The target is a DUF503 domain-containing protein from a Bacillota bacterium.

Target sequence: MVVGTLRVTLSLDGAQSLKEKRRIVQSLVQRLHNEFPVSVSEVDDHEVWTRATLGVAYVSNDGRHADRVLAQVVRYLEREREAYVVDYEVEIR

Starting nanobody, numbered sequentially: QVQLVESGGGLVQVGGSLRLSCVVSGSVSINNIIGWYRQAPGKRREMVADIDEDGDTRYAGSVKGRFTISRDNAKKTSYLQMNNVKPEDTGVYYCRLLARRLYWGQGTQVTVSS

Backbone model:
């Protein structure tokens, strides 16, 4: 059993309140759940409206497949108009 | 250590063609996505095209039909063929590698002249 994790930091330059940030992040999390077989939640920066940190997890029996799934998650986020990928890290445990 | 080196930038006339290359050196995971981004002065860096390890491609709407991305995995190289270039294609073109970490090249200038 392997567990792939992705920690991704997003910039929300257009957000002007925590309420607006929560709406953007909740939409992203829901869309990721719909598009990928992953677990997703906001794991840091909860009180900062210009930045969001998402944690993504994927359980597999194949580390190469976990890498592929998590890379495609980041690829998907790069098309987002209200949030921009600043940096990320993938680990396979 | 991973390094990305772009080449092939320069001056090109409107309607002309240019081919950019990105060579990846160092140890890189098999599952990676190579992309090209560009930045015009005063604008945010934007995606132009990317290609995954299986050859699946994506293009920005503004370049679709004019630009073609490809990769040669044996040479660890990505190519961006730019055809029918327009003034709005002017900018610094960056190679970007999506692996377990994010890697960027230093960029190559493309200038479209009338």
């Amino acid at each position: 059993m392997v567990v792939g994790t992705l920690r991704v930091t997003l910039s929300l330059d257009g957000a002007q309140s925590l309420k607006e940030k929560r709406r953007i992040v909740q939409s992203l999390v829901q869309r990721l759940h719909n598009e990928f077989p992953v677990s997703v939640s906001e794991v840091d920066d909860h009180e900062v409206w210009t930045r969001a940190t998402l944690g993504v997890a994927y359980v597999s029996n194949d580390g190469r497949h976990a890498d592929r799934v998590l890379a495609q998650v980041v690829r998907y986020l790069e098309r987002e108009r209200e949030a921009y990928v600043v940096d990320y890290e993938v680990e396979i445990r | 250590q991973v390094q990305l080196v772009e080449s092939g930038g320069g001056l090109v006339q409107v309607g002309g063609s240019l081919r950019l290359s990105c060579v990846v050196s160092g140890s890189v995971s098999i599952n990676n996505i190579i992309g090209w981004y560009r930045q015009a002065p005063g604008k945010r860096r934007e995606m132009v095209a990317d290609i995954d390890e299986d050859g699946d491609t994506r293009y920005a709407g503004s370049v679709k039909g004019r630009f073609t991305i490809s990769r040669d995995n044996a040479k660890k190289t990505s190519y961006l063929q730019m055809n029918n270039v327009k003034p709005e294609d002017t900018g610094v073109y960056y190679c970007r590698l999506l692996a377990r970490r994010l890697y960027w090249g230093q960029g190559t200038q493309v200038t479209v002249s009338s």

None of these binders has been made or assayed, so all structures and binding effects are predictions.

The first candidate swaps the binder's isoleucine 30 to aspartate, in CDR1, where the old side chain only grazes the target's Arg64. It scores level with the starting design, which remains the current lead. Asp30 is similarly distant and forms no salt bridge.

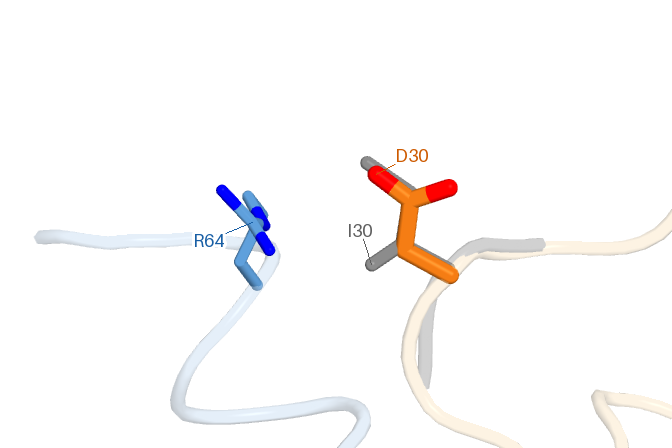
Isoleucine 30 to aspartate near target Arg64, with the old side chain gray, the new one orange and target residues blue. These views use one predicted model apiece and draw its polar contacts as dashes; only those that persist from model to model count as bonds in the text.

In CDR3, leucine 102 to phenylalanine replaces a side chain resting on the target's Tyr88. The predicted effect is neutral. The ring additionally reaches target Val74, Glu78 and Val85, but losses elsewhere, including binder Arg101's salt bridge to target Glu89, may offset this.

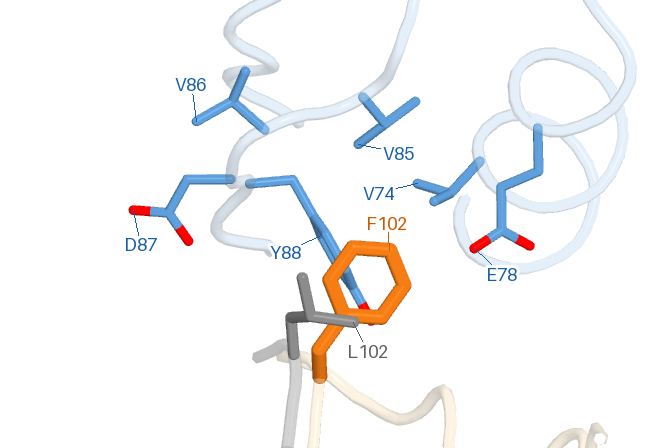
Leucine 102 to phenylalanine, with target Val74, Glu78, Val85 and Tyr88.

Aspartate 54 to glutamate and aspartate 56 to threonine alter CDR2 residues that pair with target Arg68 and Arg75, respectively. This candidate scores below the current lead. Glu54 keeps its salt bridge, whereas Thr56 retains only the backbone hydrogen bond to Arg75. The lost charge pair is a plausible cause, though neither swap is tried alone.

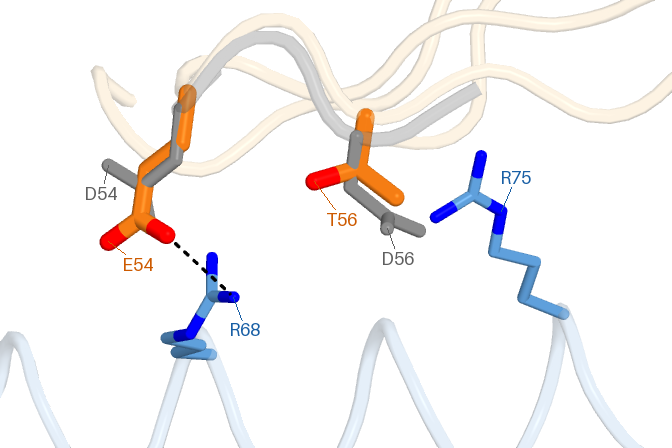
Aspartate 54 to glutamate and aspartate 56 to threonine, with target Arg68 and Arg75.

Leucine 98 to methionine changes a CDR3 residue nestled against the target's Val74, Arg75, Glu78 and Tyr88. The swap is computed to be unfavorable. Methionine touches the same residues, but binder Arg101 loses its backbone hydrogen bond to Tyr88. A longer, unbranched chain may seat the loop less well.

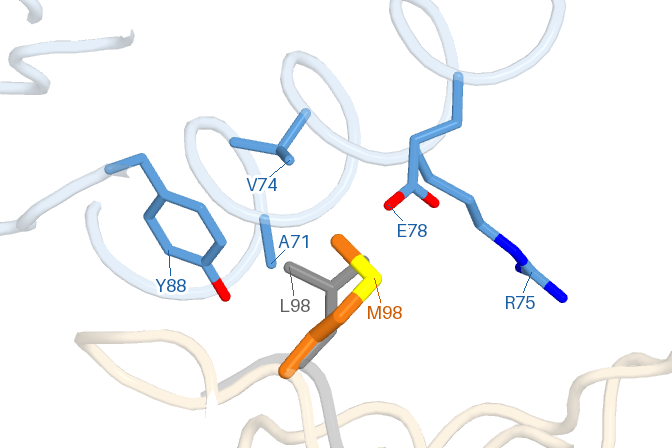
Leucine 98 to methionine, with target Val74, Arg75, Glu78 and Tyr88.

Leucine 102 to arginine revisits the binder's contact with target Tyr88. The candidate outperforms the starting design in silico and becomes the current lead. Arg102 lies along Val85 and Tyr88, forms a salt bridge with Glu78 and hydrogen-bonds to the backbone of Val85 and Val86. Arginine likely suits this site because its stem preserves the nonpolar contact while its charged tip reaches the target's oxygen atoms.

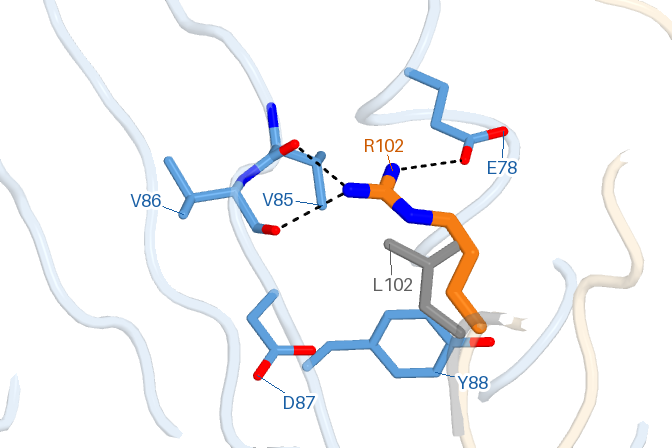
Leucine 102 to arginine, with target Glu78, Val85, Val86 and Tyr88.

The next candidate combines isoleucine 33 to proline, in CDR1, with leucine 98 to phenylalanine. Ile33 lies against target Ala71 and Arg75, and Leu98 against the patch around Val74. The predicted effect is strongly negative. Pro33 loses Ala71, Phe98 loses Tyr88, and binder Asn31 gives up its hydrogen bond to the target's Arg64 backbone. Either proline's rigidity or the ring's bulk could be responsible.

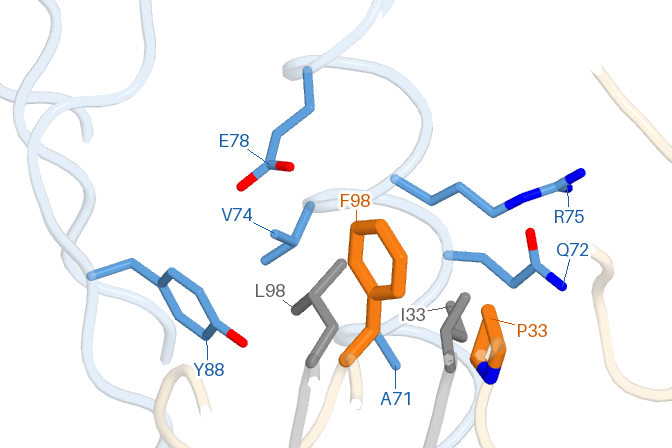
Isoleucine 33 to proline and leucine 98 to phenylalanine, with target Ala71, Val74, Arg75 and Tyr88.

Arginine 58 to aspartate accompanies leucine 98 to tyrosine. In CDR2, Arg58 hydrogen-bonds to the target's Arg75 backbone and sits against the like-charged Arg75 and Arg79, while Leu98 covers the Val74 patch. The pair scores far below the current lead. Asp58 gains a salt bridge to Arg79 but loses Arg75, and Tyr98 no longer touches Val74 or Tyr88. Position 98 may lack room for a ring, although the swaps cannot be separated.

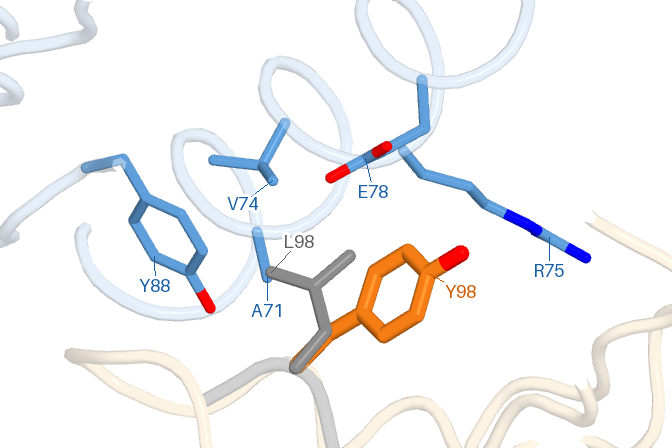
Leucine 98 to tyrosine, with target Val74, Arg75, Glu78 and Tyr88.

Isoleucine 30 to aspartate returns alongside aspartate 52 to tryptophan. Ile30 skims target Arg64, whereas Asp52, in CDR2, hydrogen-bonds to Gln72 and pairs with Arg75. The combination is computed to be highly unfavorable, and no reliable bound arrangement emerges. Because Asp30 alone was neutral earlier, suspicion falls on the bulky, uncharged tryptophan.

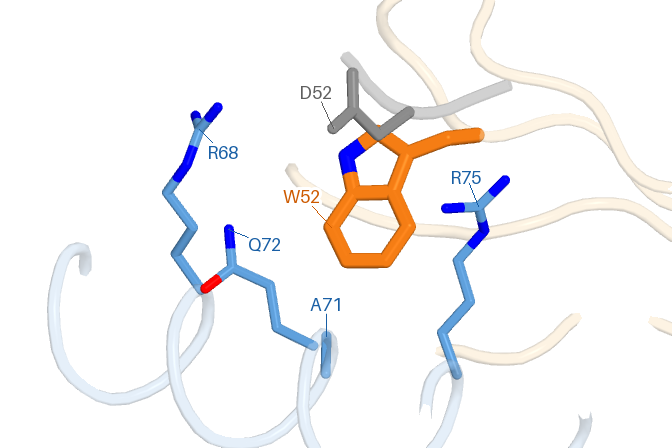
Aspartate 52 to tryptophan, with target Arg68, Ala71, Gln72 and Arg75.

Another candidate carries asparagine 31 to aspartate and leucine 98 to glycine. Asn31, in CDR1, bonds to the target's Arg64 backbone and touches Asp67 and Arg68, while Leu98 supplies nonpolar contact around Val74. It underperforms badly in silico. Its placement is too uncertain to assign contacts, but glycine may leave a cavity, and Asp31 could be repelled by Asp67.

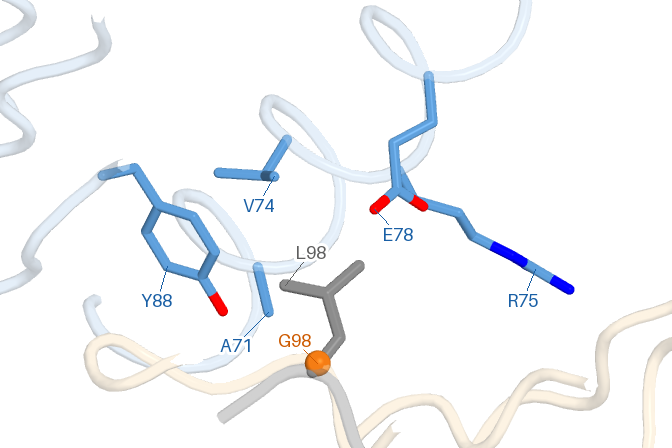
Leucine 98 to glycine, overlaid on the earlier design's pose, with target Val74, Arg75, Glu78 and Tyr88.

Asparagine 31 to serine and arginine 102 to valine alter the binder's links to target Arg64, Asp67 and Arg68 and to Glu78, Val85, Val86 and Tyr88, respectively. The predicted effect is large and negative. Ser31 preserves asparagine's contacts, but Val102 reaches only Tyr88, suggesting that the polar bonds at position 102 are missed.

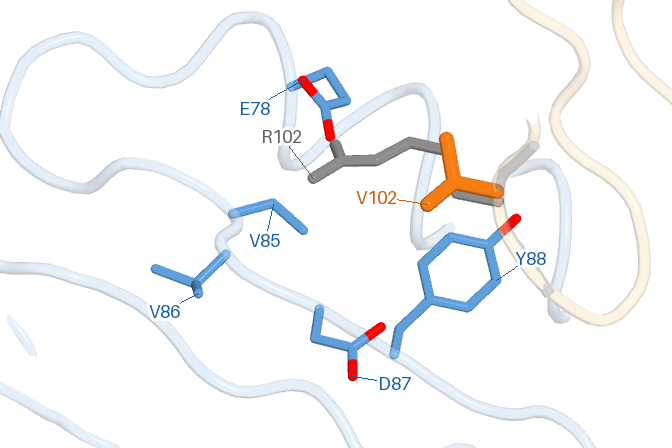
Arginine 102 to valine, with target Glu78, Val85, Val86 and Tyr88.

Aspartate 52 to threonine comes with arginine 102 to lysine. Asp52 engages target Gln72 and Arg75, and Arg102 links Glu78 to the neighboring strand. This candidate scores well below the current lead. Thr52 only brushes its former partners, Lys102 keeps just Tyr88, and binder Glu53 loses its salt bridge to target Arg68. Polar bonds vanish at both swapped sites, so either may contribute.

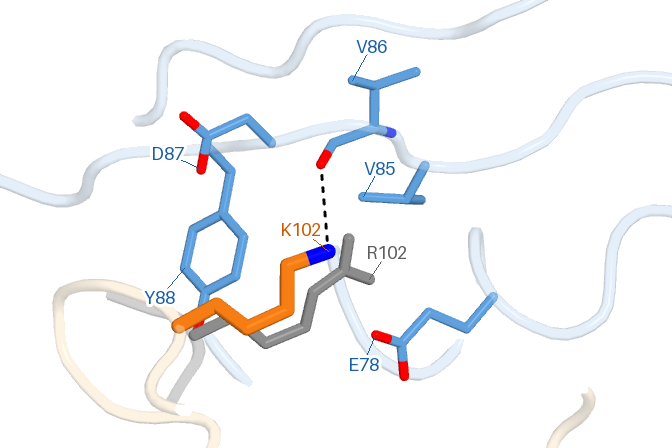
Arginine 102 to lysine, with target Glu78, Val85, Val86 and Tyr88.

Arginine 102 to valine is then tried alone, replacing the side chain that spans target Glu78, Val85, Val86 and Tyr88. It is computed to be strongly unfavorable. Valine again touches only Tyr88, probably because it is too short and nonpolar to reach or bond with the others. This swap could by itself explain the earlier result with Ser31.

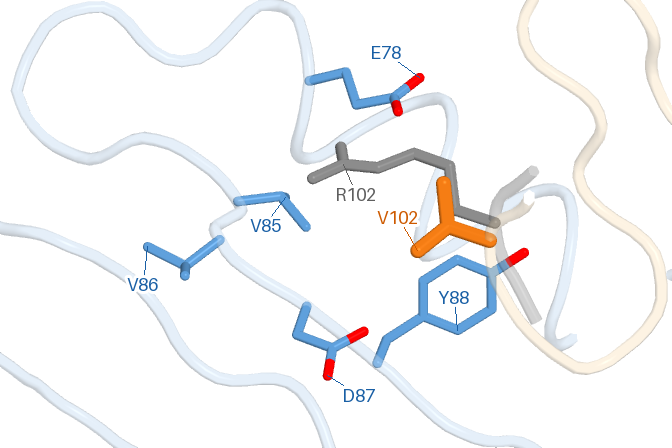
Arginine 102 to valine as a single swap, with target Glu78, Val85, Val86 and Tyr88.

Alanine 99 to tyrosine, at a CDR3 residue whose backbone bonds to target Tyr88, joins arginine 102 to lysine, at the contact with Glu78 and the strand. The candidate scores about even with the current lead. Tyr99 keeps the backbone bond, and this time Lys102 reaches Glu78 and the Val85 backbone. Lysine can apparently stand in for arginine in some settings, which points toward Thr52 in the earlier lysine candidate.

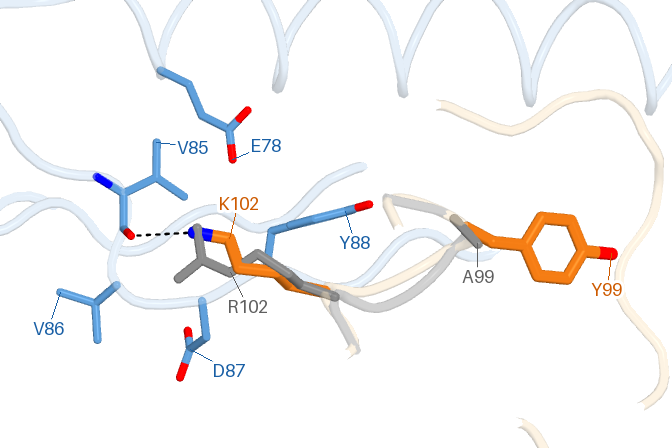
Alanine 99 to tyrosine and arginine 102 to lysine, with target Glu78, Val85 and Tyr88.

Arginine 101 to tyrosine changes a CDR3 residue with a salt bridge to target Glu89 and a backbone bond to Tyr88. The predicted effect is negligible. Tyr101 retains the backbone bond and hydrogen-bonds to Glu89, so a positive charge seems optional here.

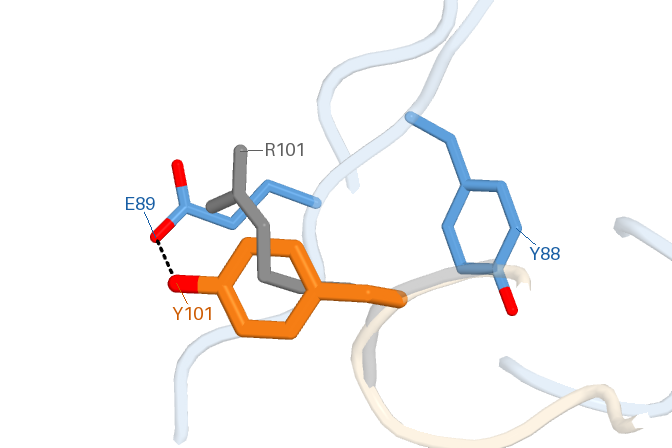
Arginine 101 to tyrosine, with target Tyr88 and Glu89.

Asparagine 31 to glycine removes the side chain beside target Arg64, Asp67 and Arg68. The predicted effect is positive, and this candidate becomes the current lead. Gly31 makes only faint contact with Arg68 and Ala71, while binder Ile33 gains target Gln72. That contact also appears in neutral candidates, so the contacts do not explain the gain; glycine may let CDR1 settle more comfortably.

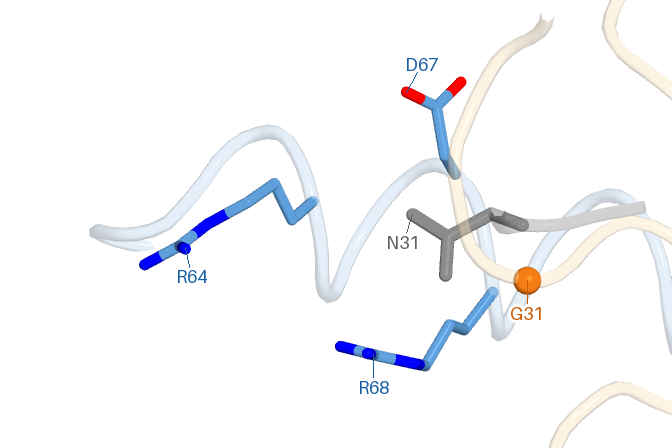
Asparagine 31 to glycine, with target Arg64, Asp67 and Arg68.

Arginine 58 to phenylalanine is paired with leucine 98 to isoleucine. Arg58 abuts target Arg75 and Arg79, and Leu98 touches Val74, Arg75, Glu78 and Tyr88. The candidate outperforms the current lead in silico and replaces it. Phe58 rests against Arg79 without like-charge repulsion, and Ile98 trades Tyr88 for Ala71 while keeping its other partners. Charge relief, a closer fit to the helix or both may account for the gain.

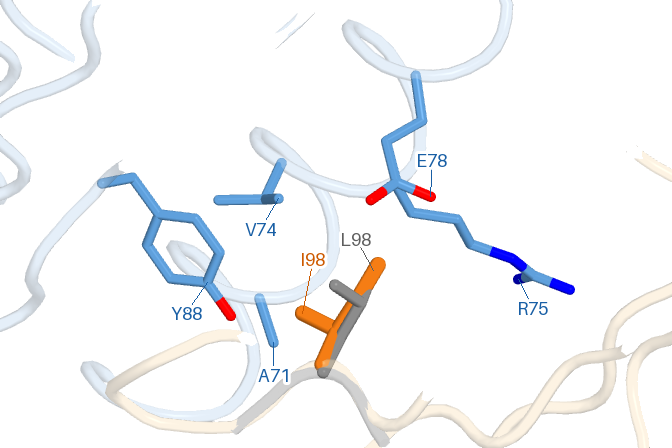
Leucine 98 to isoleucine, with target Ala71, Val74, Arg75, Glu78 and Tyr88.

The best design overall carries Gly31, Phe58, Ile98 and Arg102. It scores far above the starting nanobody, and its interface is predicted with confidence.

Final sequence: QVQLVESGGGLVQVGGSLRLSCVVSGSVSIGNIIGWYRQAPGKRREMVADIDEDGDTFYAGSVKGRFTISRDNAKKTSYLQMNNVKPEDTGVYYCRLIARRRYWGQGTQVTVSS

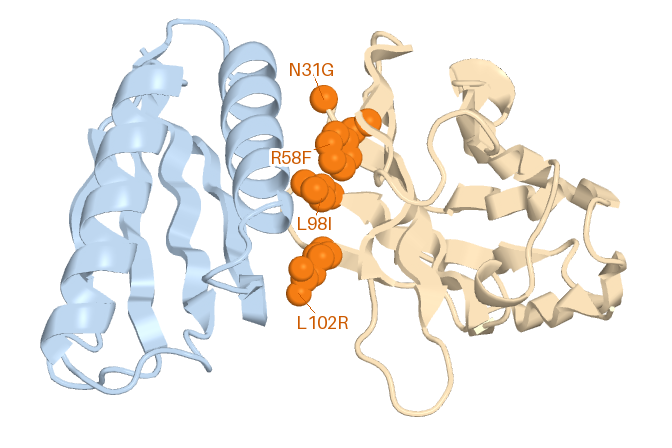
The whole final complex, with the target pale blue, the binder pale orange and side chains that differ from the start as orange spheres.

The predictions favor a binder that grips both the target's helix around Arg75 and its strand around Tyr88. On the helix, binder aspartates 50, 52 and 56 pair with Arg75, while binder Tyr37, Arg96 and Arg102 engage Glu78. Branched aliphatic side chains at 33 and 98 cover the surface around Ala71 and Val74. Glycine is favored at 31, and phenylalanine at 58 accompanies the last gain, though only together with Ile98.

Along the strand, the backbone of binder residues 99 to 102 hydrogen-bonds to target Tyr88 and Val90. Position 102 does best with a long, positive side chain, preferably arginine, that reaches Glu78 and the Val85 and Val86 backbone. Tyrosine appears tolerated at 99 and 101.

The clearest swaps to avoid are valine at 102 and methionine at 98. On the weaker evidence of paired swaps, the predictions also disfavor rings or glycine at 98, proline at 33, aspartate at 31 or 58, and removing the acid at 52 or 56.